Side-chain recognition between a minibinder and a HicB-like antitoxin

The surface covered by the binder on its target, a HicB-like antitoxin domain-containing protein, had two main parts: a helix bearing both hydrophobic and acidic side chains, and neighboring strands presenting a histidine and a tryptophan. The 89-residue minibinder lay across them with its fourth and fifth helices.

Target sequence: MKSLKDYTIVIRPDDNNTYVAYVPAIEGCHAWGETSEAARAELDNVFAMILEEYQEMNRSFPQDVELLVANAS

Starting binder sequence: STLERILGLPTAEAIAEEFKRFVRSKVRAGASQAELERIFRSFADLLKRKTSDRRFQRRVYYKVALGNESLGPGIIRNVTLFKRLLRAQ

Modelled complex:
């Protein structure tokens, strides 16, 4: 089962001291939050939803650049 | 209304694509963040009234989330809001 830890995550500032978190390898896998932590937490929820959608579409979930996930077991 | 017409389309993909076209036109017209938030809230409310099928609702959400990066700053905030509103009972 794929985990968010297997993917490169980008967290960047958005407007008004808020944040966006997204997974470049997975289209539509993005979330916003008032803090970087909140954006990351929302990203977990989005990731799970997209995984469910891929399963319903009977498609392989996109692979990512594991090179950027340091200390992943 | 325009959103009601969009929600009359036959598939989640068609609904989402027309909604994104509508949002893009509002961004091009200089819509404020408050106006965009109202649009997403209205869309979520109408979608929930149209159907209780949560799989359809999530599919509309996902199709809206796809390919919206060109819509400008703040749009991911409203897509996140949309997801939260669809989860609310």
């Amino acid at each position: 089962m794929k985990s968010l830890k297997d993917y490169t995550i980008v967290i960047r500032p958005d407007d008004n001291n808020t944040y966006v978190a997204y997974v470049p390898a997975i289209e539509g896998c993005h979330a916003w939050g008032e803090t970087s932590e909140a954006a990351r937490a929302e990203l977990d929820n989005v990731f799970a939803m997209i995984l469910e959608e891929y399963q319903e579409m009977n498609r392989s979930f996109p692979q990512d650049v594991e090179l950027l996930v340091a200390n992943a077991s | 209304s325009t959103l009601e017409r969009i929600l009359g389309l036959p598939t989640a993909e068609a609904i989402a694509e027309e909604f994104k076209r509508f949002v893009r036109s509002k961004v091009r017209a200089g819509a404020s963040q408050a106006e965009l938030e109202r649009i997403f809230r209205s869309f979520a409310d109408l979608l929930k009234r149209k159907t209780s099928d949560r799989r359809f609702q999530r599919r509309v959400y996902y199709k809206v989330a796809l390919g919206n990066e060109s819509l400008g700053p703040g749009i991911i905030r409203n897509v996140t809001l949309f997801k939260r509103l669809l989860r609310a009972q």

Every structure and effect on binding described here came from calculation rather than experiment. Each variant was made from, and compared with, the current lead, initially the starting design.

The substitutions A65L in helix 4 and I76Q in helix 5 were together computed to be unfavorable. A65 had made a backbone hydrogen bond to target H30, while I76 rested against target V20, H30 and A31. Polar glutamine may have suited that patch poorly, but the variant had no reliable pose, and the two effects could not be separated.

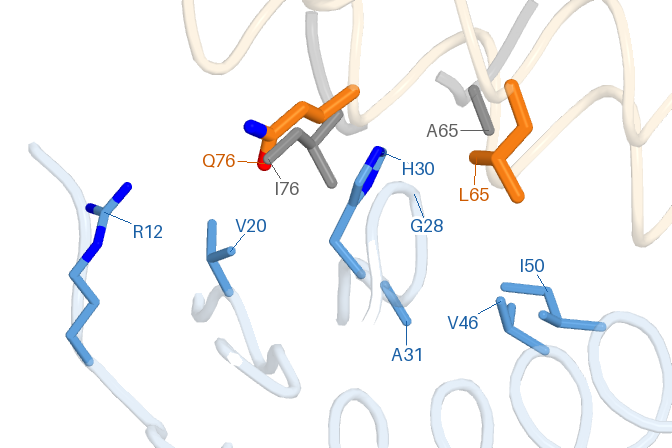
I76Q and A65L, with old side chains in gray, new ones in orange, and target residues including V20, H30 and A31 in blue. In every panel, a dashed line is a polar contact in that particular model; the text goes by what most predictions agree on, which may be fewer bonds.

R77L, in helix 5, was computed to be strongly unfavorable. Arginine had lain against target W32, and the leucine variant could not be placed with confidence. A long, positively charged side chain can interact well with an aromatic ring, and leucine probably offered a poor replacement.

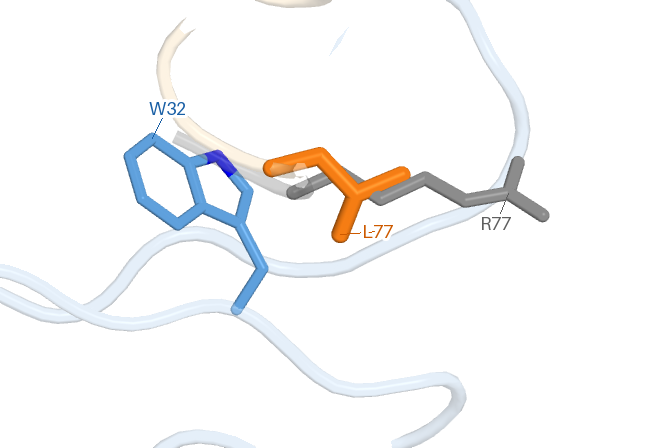
R77L beside target W32.

Combining the loop substitution N68T with R77I gave an unfavorable computed result. N68 had only grazed target H30, and the new contacts were uncertain. Loss of the arginine beside target W32 was again a plausible cause, although N68T may have contributed.

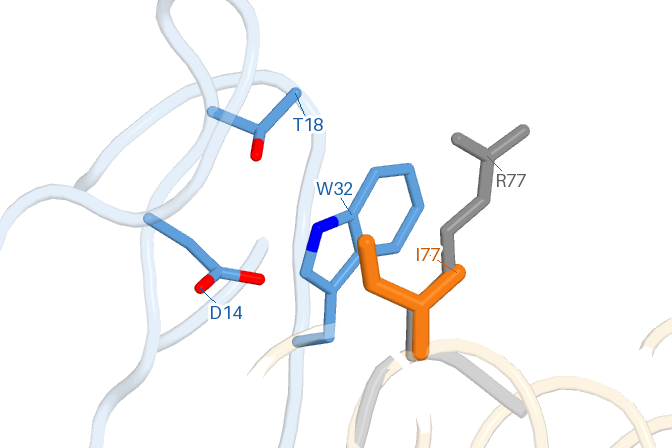
R77I near target D14, T18 and W32, with the variant laid onto the earlier pose.

G74M, in a loop, and T80I, in helix 5, were computed to be highly unfavorable as a pair. G74 had scarcely reached target D14, whereas T80 had hydrogen-bonded to the backbone of target W32 and packed against both W32 and E42. No dependable pose emerged. Isoleucine lacks threonine's hydroxyl, and replacing glycine may also have strained the loop.

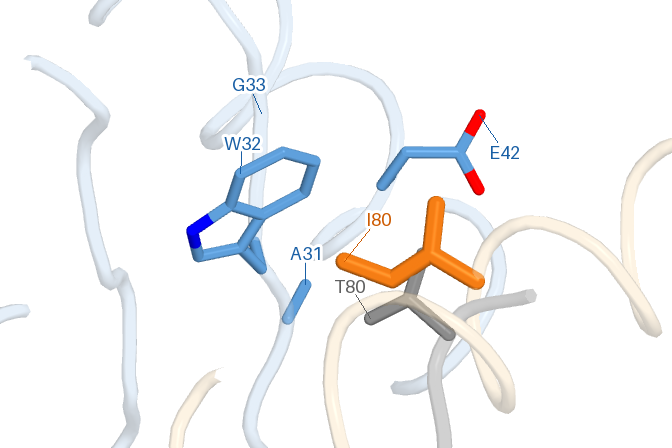
T80I among target A31, W32, G33 and E42.

On its own, T80V was computed to be strongly unfavorable. Valine has nearly the shape of threonine but carries a methyl in place of the hydroxyl. Although the variant's pose was unresolved, this close comparison suggested that the hydrogen bond to the target W32 backbone mattered more than filling the space.

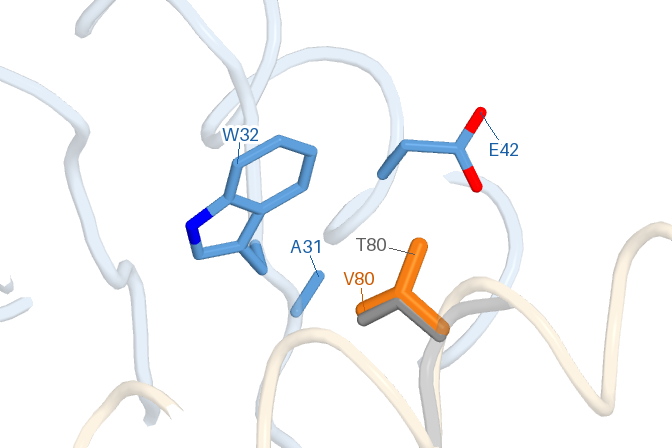
T80V superimposed on the earlier pose, with target A31, W32 and E42.

The computed effect of R77K was neutral. Lysine lay against target W32 as arginine had. Set beside the leucine result, this suggested a preference for a long, cationic side chain here. The current lead kept R77.

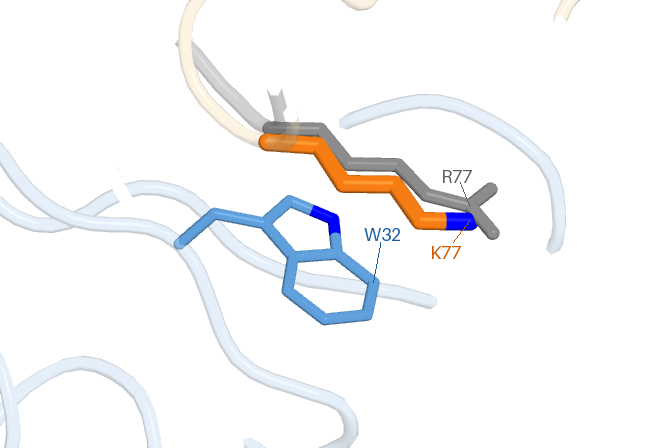
R77K next to target W32.

G67Y, in the loop after helix 4, made essentially no computed difference. Glycine had formed a backbone hydrogen bond to target E27, while tyrosine found no lasting partner. That bond therefore appeared dispensable, and the substitution was not retained.

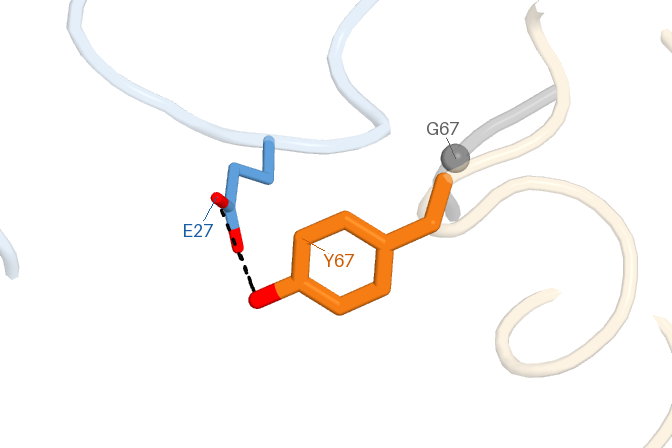
G67Y with target E27.

A65R was computed to be neutral and was not carried forward. Where alanine had offered a backbone hydrogen bond to target H30, arginine bonded to the backbones of target G28 and H30, hydrogen-bonded to H30 itself, and packed against H30 and V46. Binder Y62 also gained contact with target M49 and M57, while binder K83 lost contact with M49. The contacts did not explain why this richer network brought no advantage.

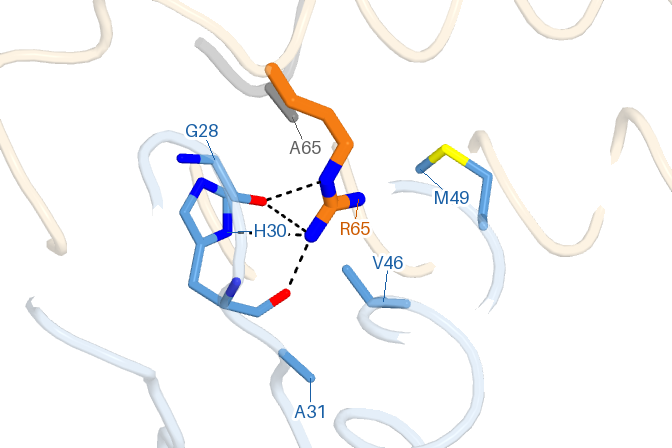
A65R among target G28, H30 and V46.

Together, R58L in helix 4 and L66Y in the following loop were computed to be very unfavorable. R58 had packed against target M49 and formed a salt bridge with target E52, and L66 had touched target E27. The variant could not be positioned reliably. Removing a positive charge beside the acidic helix was a likely cost, though the bulkier loop residue could have shared the blame.

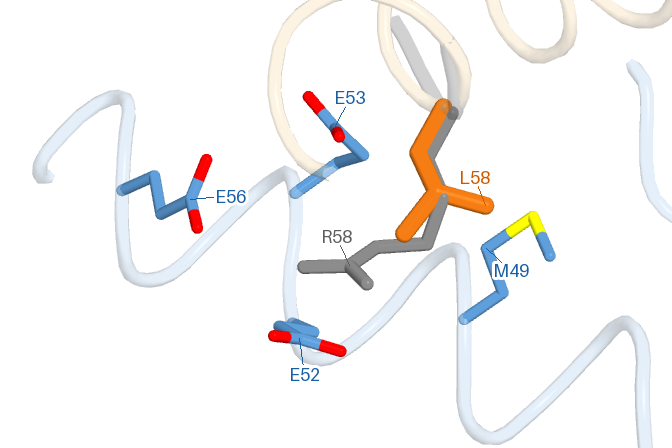
R58L overlaid on the earlier pose, with target M49, E52, E53 and E56.

Y61W, in helix 4, was computed to be strongly favorable. Tyrosine had reached only target M49, but tryptophan spanned target V46, M49 and I50, and binder R87 also came against M49. The larger indole ring probably covered the hydrophobic face of the target helix more completely. This variant became the current lead.

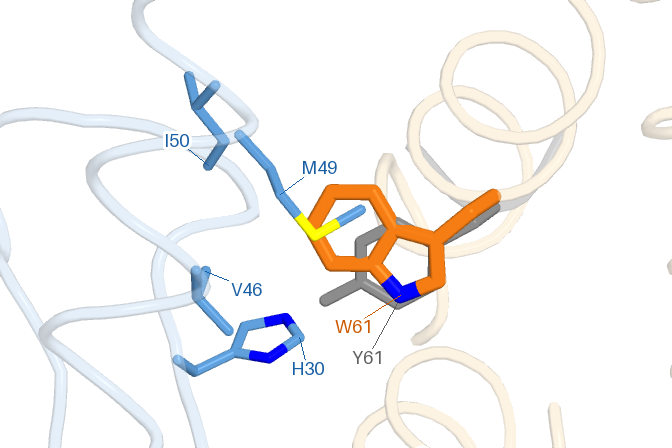
Y61W with target H30, V46, M49 and I50.

In that background, R58H had a strongly unfavorable computed effect. The arginine had lain along target M49 and E52 and formed salt bridges with E52 and E53. Histidine is shorter and mostly uncharged at neutral pH, so it probably could not serve the same glutamates, although no trustworthy pose was available to confirm this.

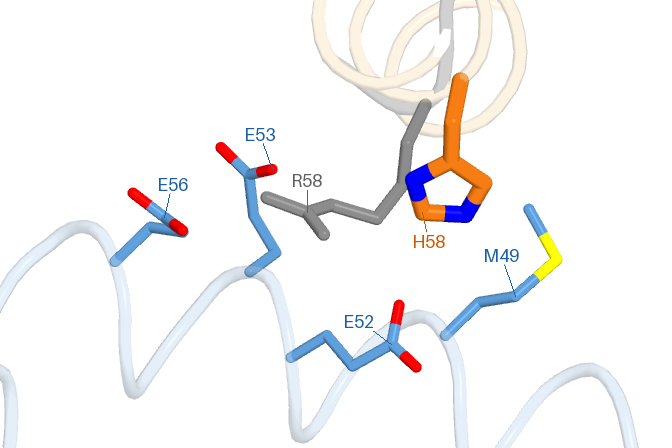
R58H placed on the earlier pose, near target M49, E52 and E53.

P10E in a loop and K83R in helix 5 were jointly computed to be favorable. Position 10 made no persistent target contact with either residue. R83 kept lysine's salt bridge to target E42 and its packing against V46 and M49, and added target N45. Meanwhile, binder Y62 gained a hydrogen bond to the target E27 backbone and contact with target Y54. Arginine's broader reach was the likelier cause, but it was not tested alone. Both substitutions entered the current lead, joining W61.

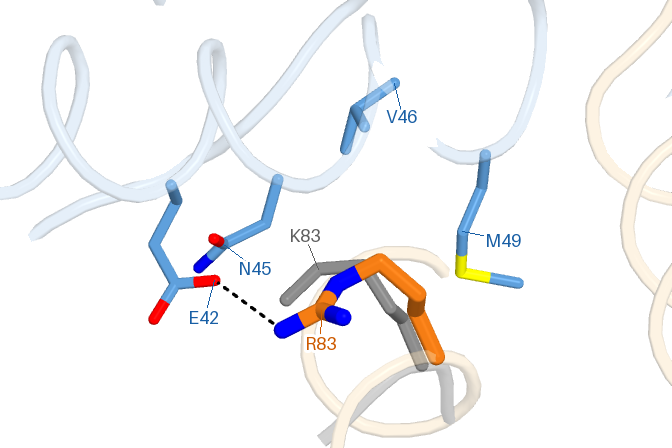
K83R beside target E42, N45, V46 and M49.

Introducing R58Y with R77Y was computed to be highly unfavorable. The arginines had engaged separate sites, R58 at target M49, E52 and E53, and R77 at target W32. The new arrangement was uncertain, but neutral rings presumably could not stand in for flexible, charged side chains at one or both sites.

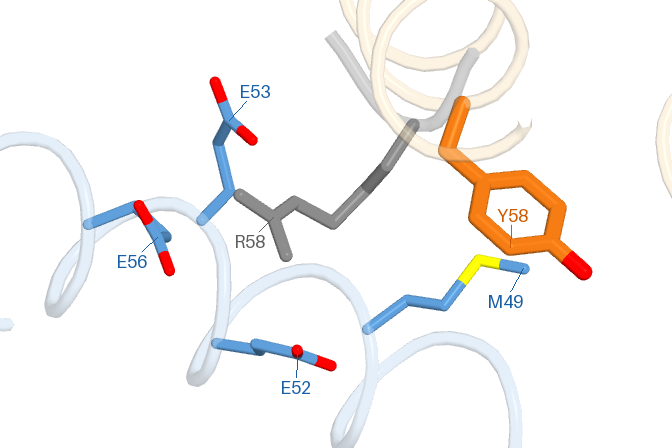
R58Y with target M49, E52, E53 and E56.

V79R and the reversion R83K, both in helix 5, were computed to be strongly unfavorable. V79 had only brushed target H30. The binder now adopted a different pose, with R79 close to the like charge of target R12, and K83 against target D14 instead of the site around E42. Lysine had been accommodated at position 83 in earlier leads, so the large, charged residue at 79 was the more probable source of disruption.

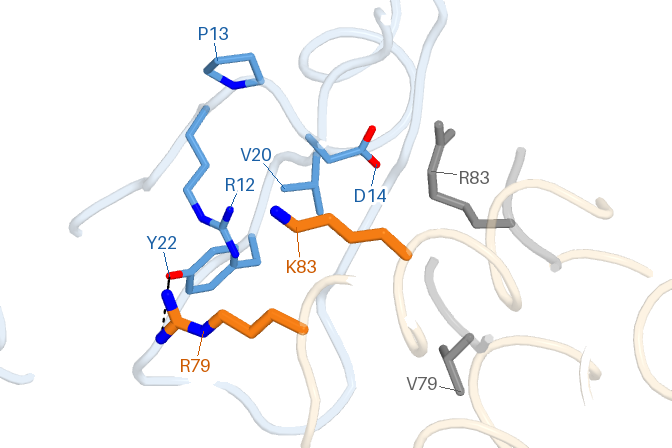
R83K and V79R near target R12, D14 and V20, with the old binder laid onto the new pose.

For R55M with R58Q, both in helix 4, the computed outcome was very unfavorable. R55 had rested against target E56, which methionine hardly reached, and Q58 kept none of arginine's contacts with target M49, E52 and E53. Binder R59 also lost its packing against target E53, and binder W61 against target V46 and M49. New contacts from binder Y62, P73 and V79 evidently did not compensate. One or both arginines may have helped hold helix 4 in place.

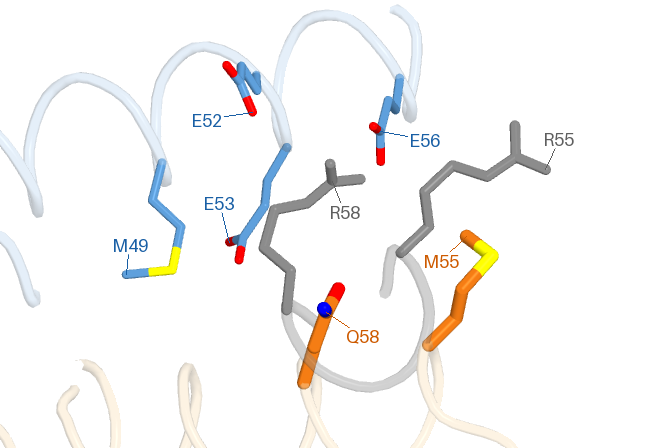
R58Q and R55M alongside target M49, E52, E53 and E56.

The helix 5 pair R83Y and R84Y was computed to be strongly unfavorable. Both arginines had formed salt bridges with target E42. Y83 still packed against target V46 and M49, Y84 had no stable partner, and binder R87 picked up target N45. Because hydrophobic packing survived at 83, the loss of charge pairing with E42 seemed the best explanation.

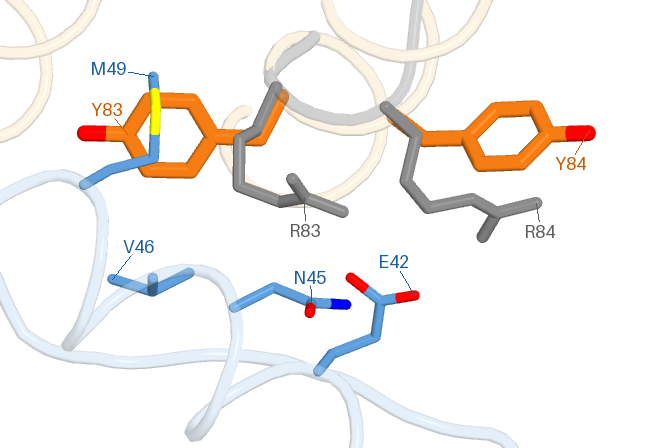
R83Y and R84Y with target E42, N45, V46 and M49.

Y62S in helix 4, combined with R83L, was computed to be highly unfavorable. Y62 had hydrogen-bonded to the target E27 backbone and lain against target I50, E53 and Y54, while R83 had paired with target E42. Serine was probably too small to span the first site, and leucine could not supply the salt bridge. With no reliable pose and both changes made at once, their shares remained unknown.

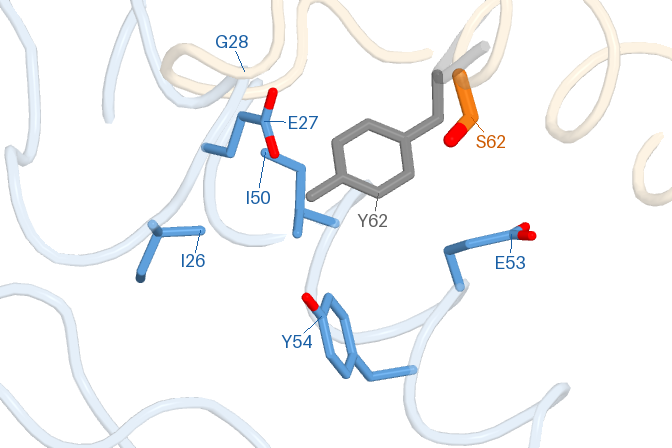
Y62S set onto the earlier pose, with target E27, I50, E53 and Y54.

The best design overall carried P10E, Y61W and K83R. It was computed to be far more favorable than the start, and its interface was predicted with confidence.

Final binder sequence: STLERILGLETAEAIAEEFKRFVRSKVRAGASQAELERIFRSFADLLKRKTSDRRFQRRVWYKVALGNESLGPGIIRNVTLFRRLLRAQ

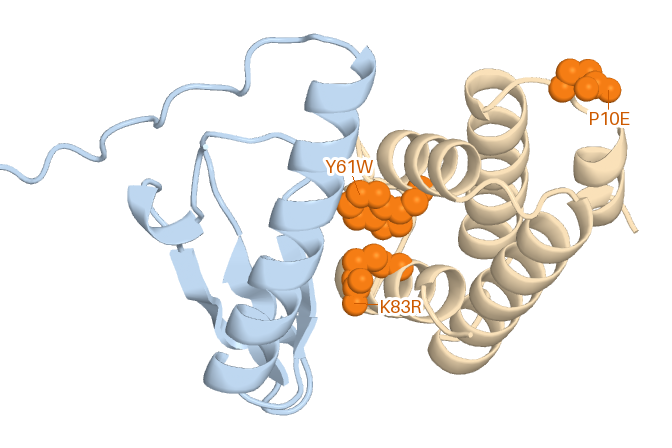
The final complex, with the target in pale blue, the binder in pale orange, and side chains that differ from the start as orange spheres.

The predictions favored a binder that covered the hydrophobic face of the target helix with large aromatic side chains, tryptophan at 61 and probably tyrosine at 62, and met the surrounding glutamates with long, positive ones. Arginine at 58, facing target E52 and E53, had the clearest support, while paired substitutions pointed to arginines at 83 and 84, facing target E42. On the target's strands, the preference was for threonine at binder position 80 to hydrogen-bond with the backbone, arginine or lysine at 77 against target W32, and probably a hydrophobic residue at 76. The changes to avoid were removing those positive charges, losing the hydroxyl at 80 and, less certainly, placing a bulky cation at 79. Arginine at 65 and tyrosine at 67 were tolerated but brought no predicted gain in binding.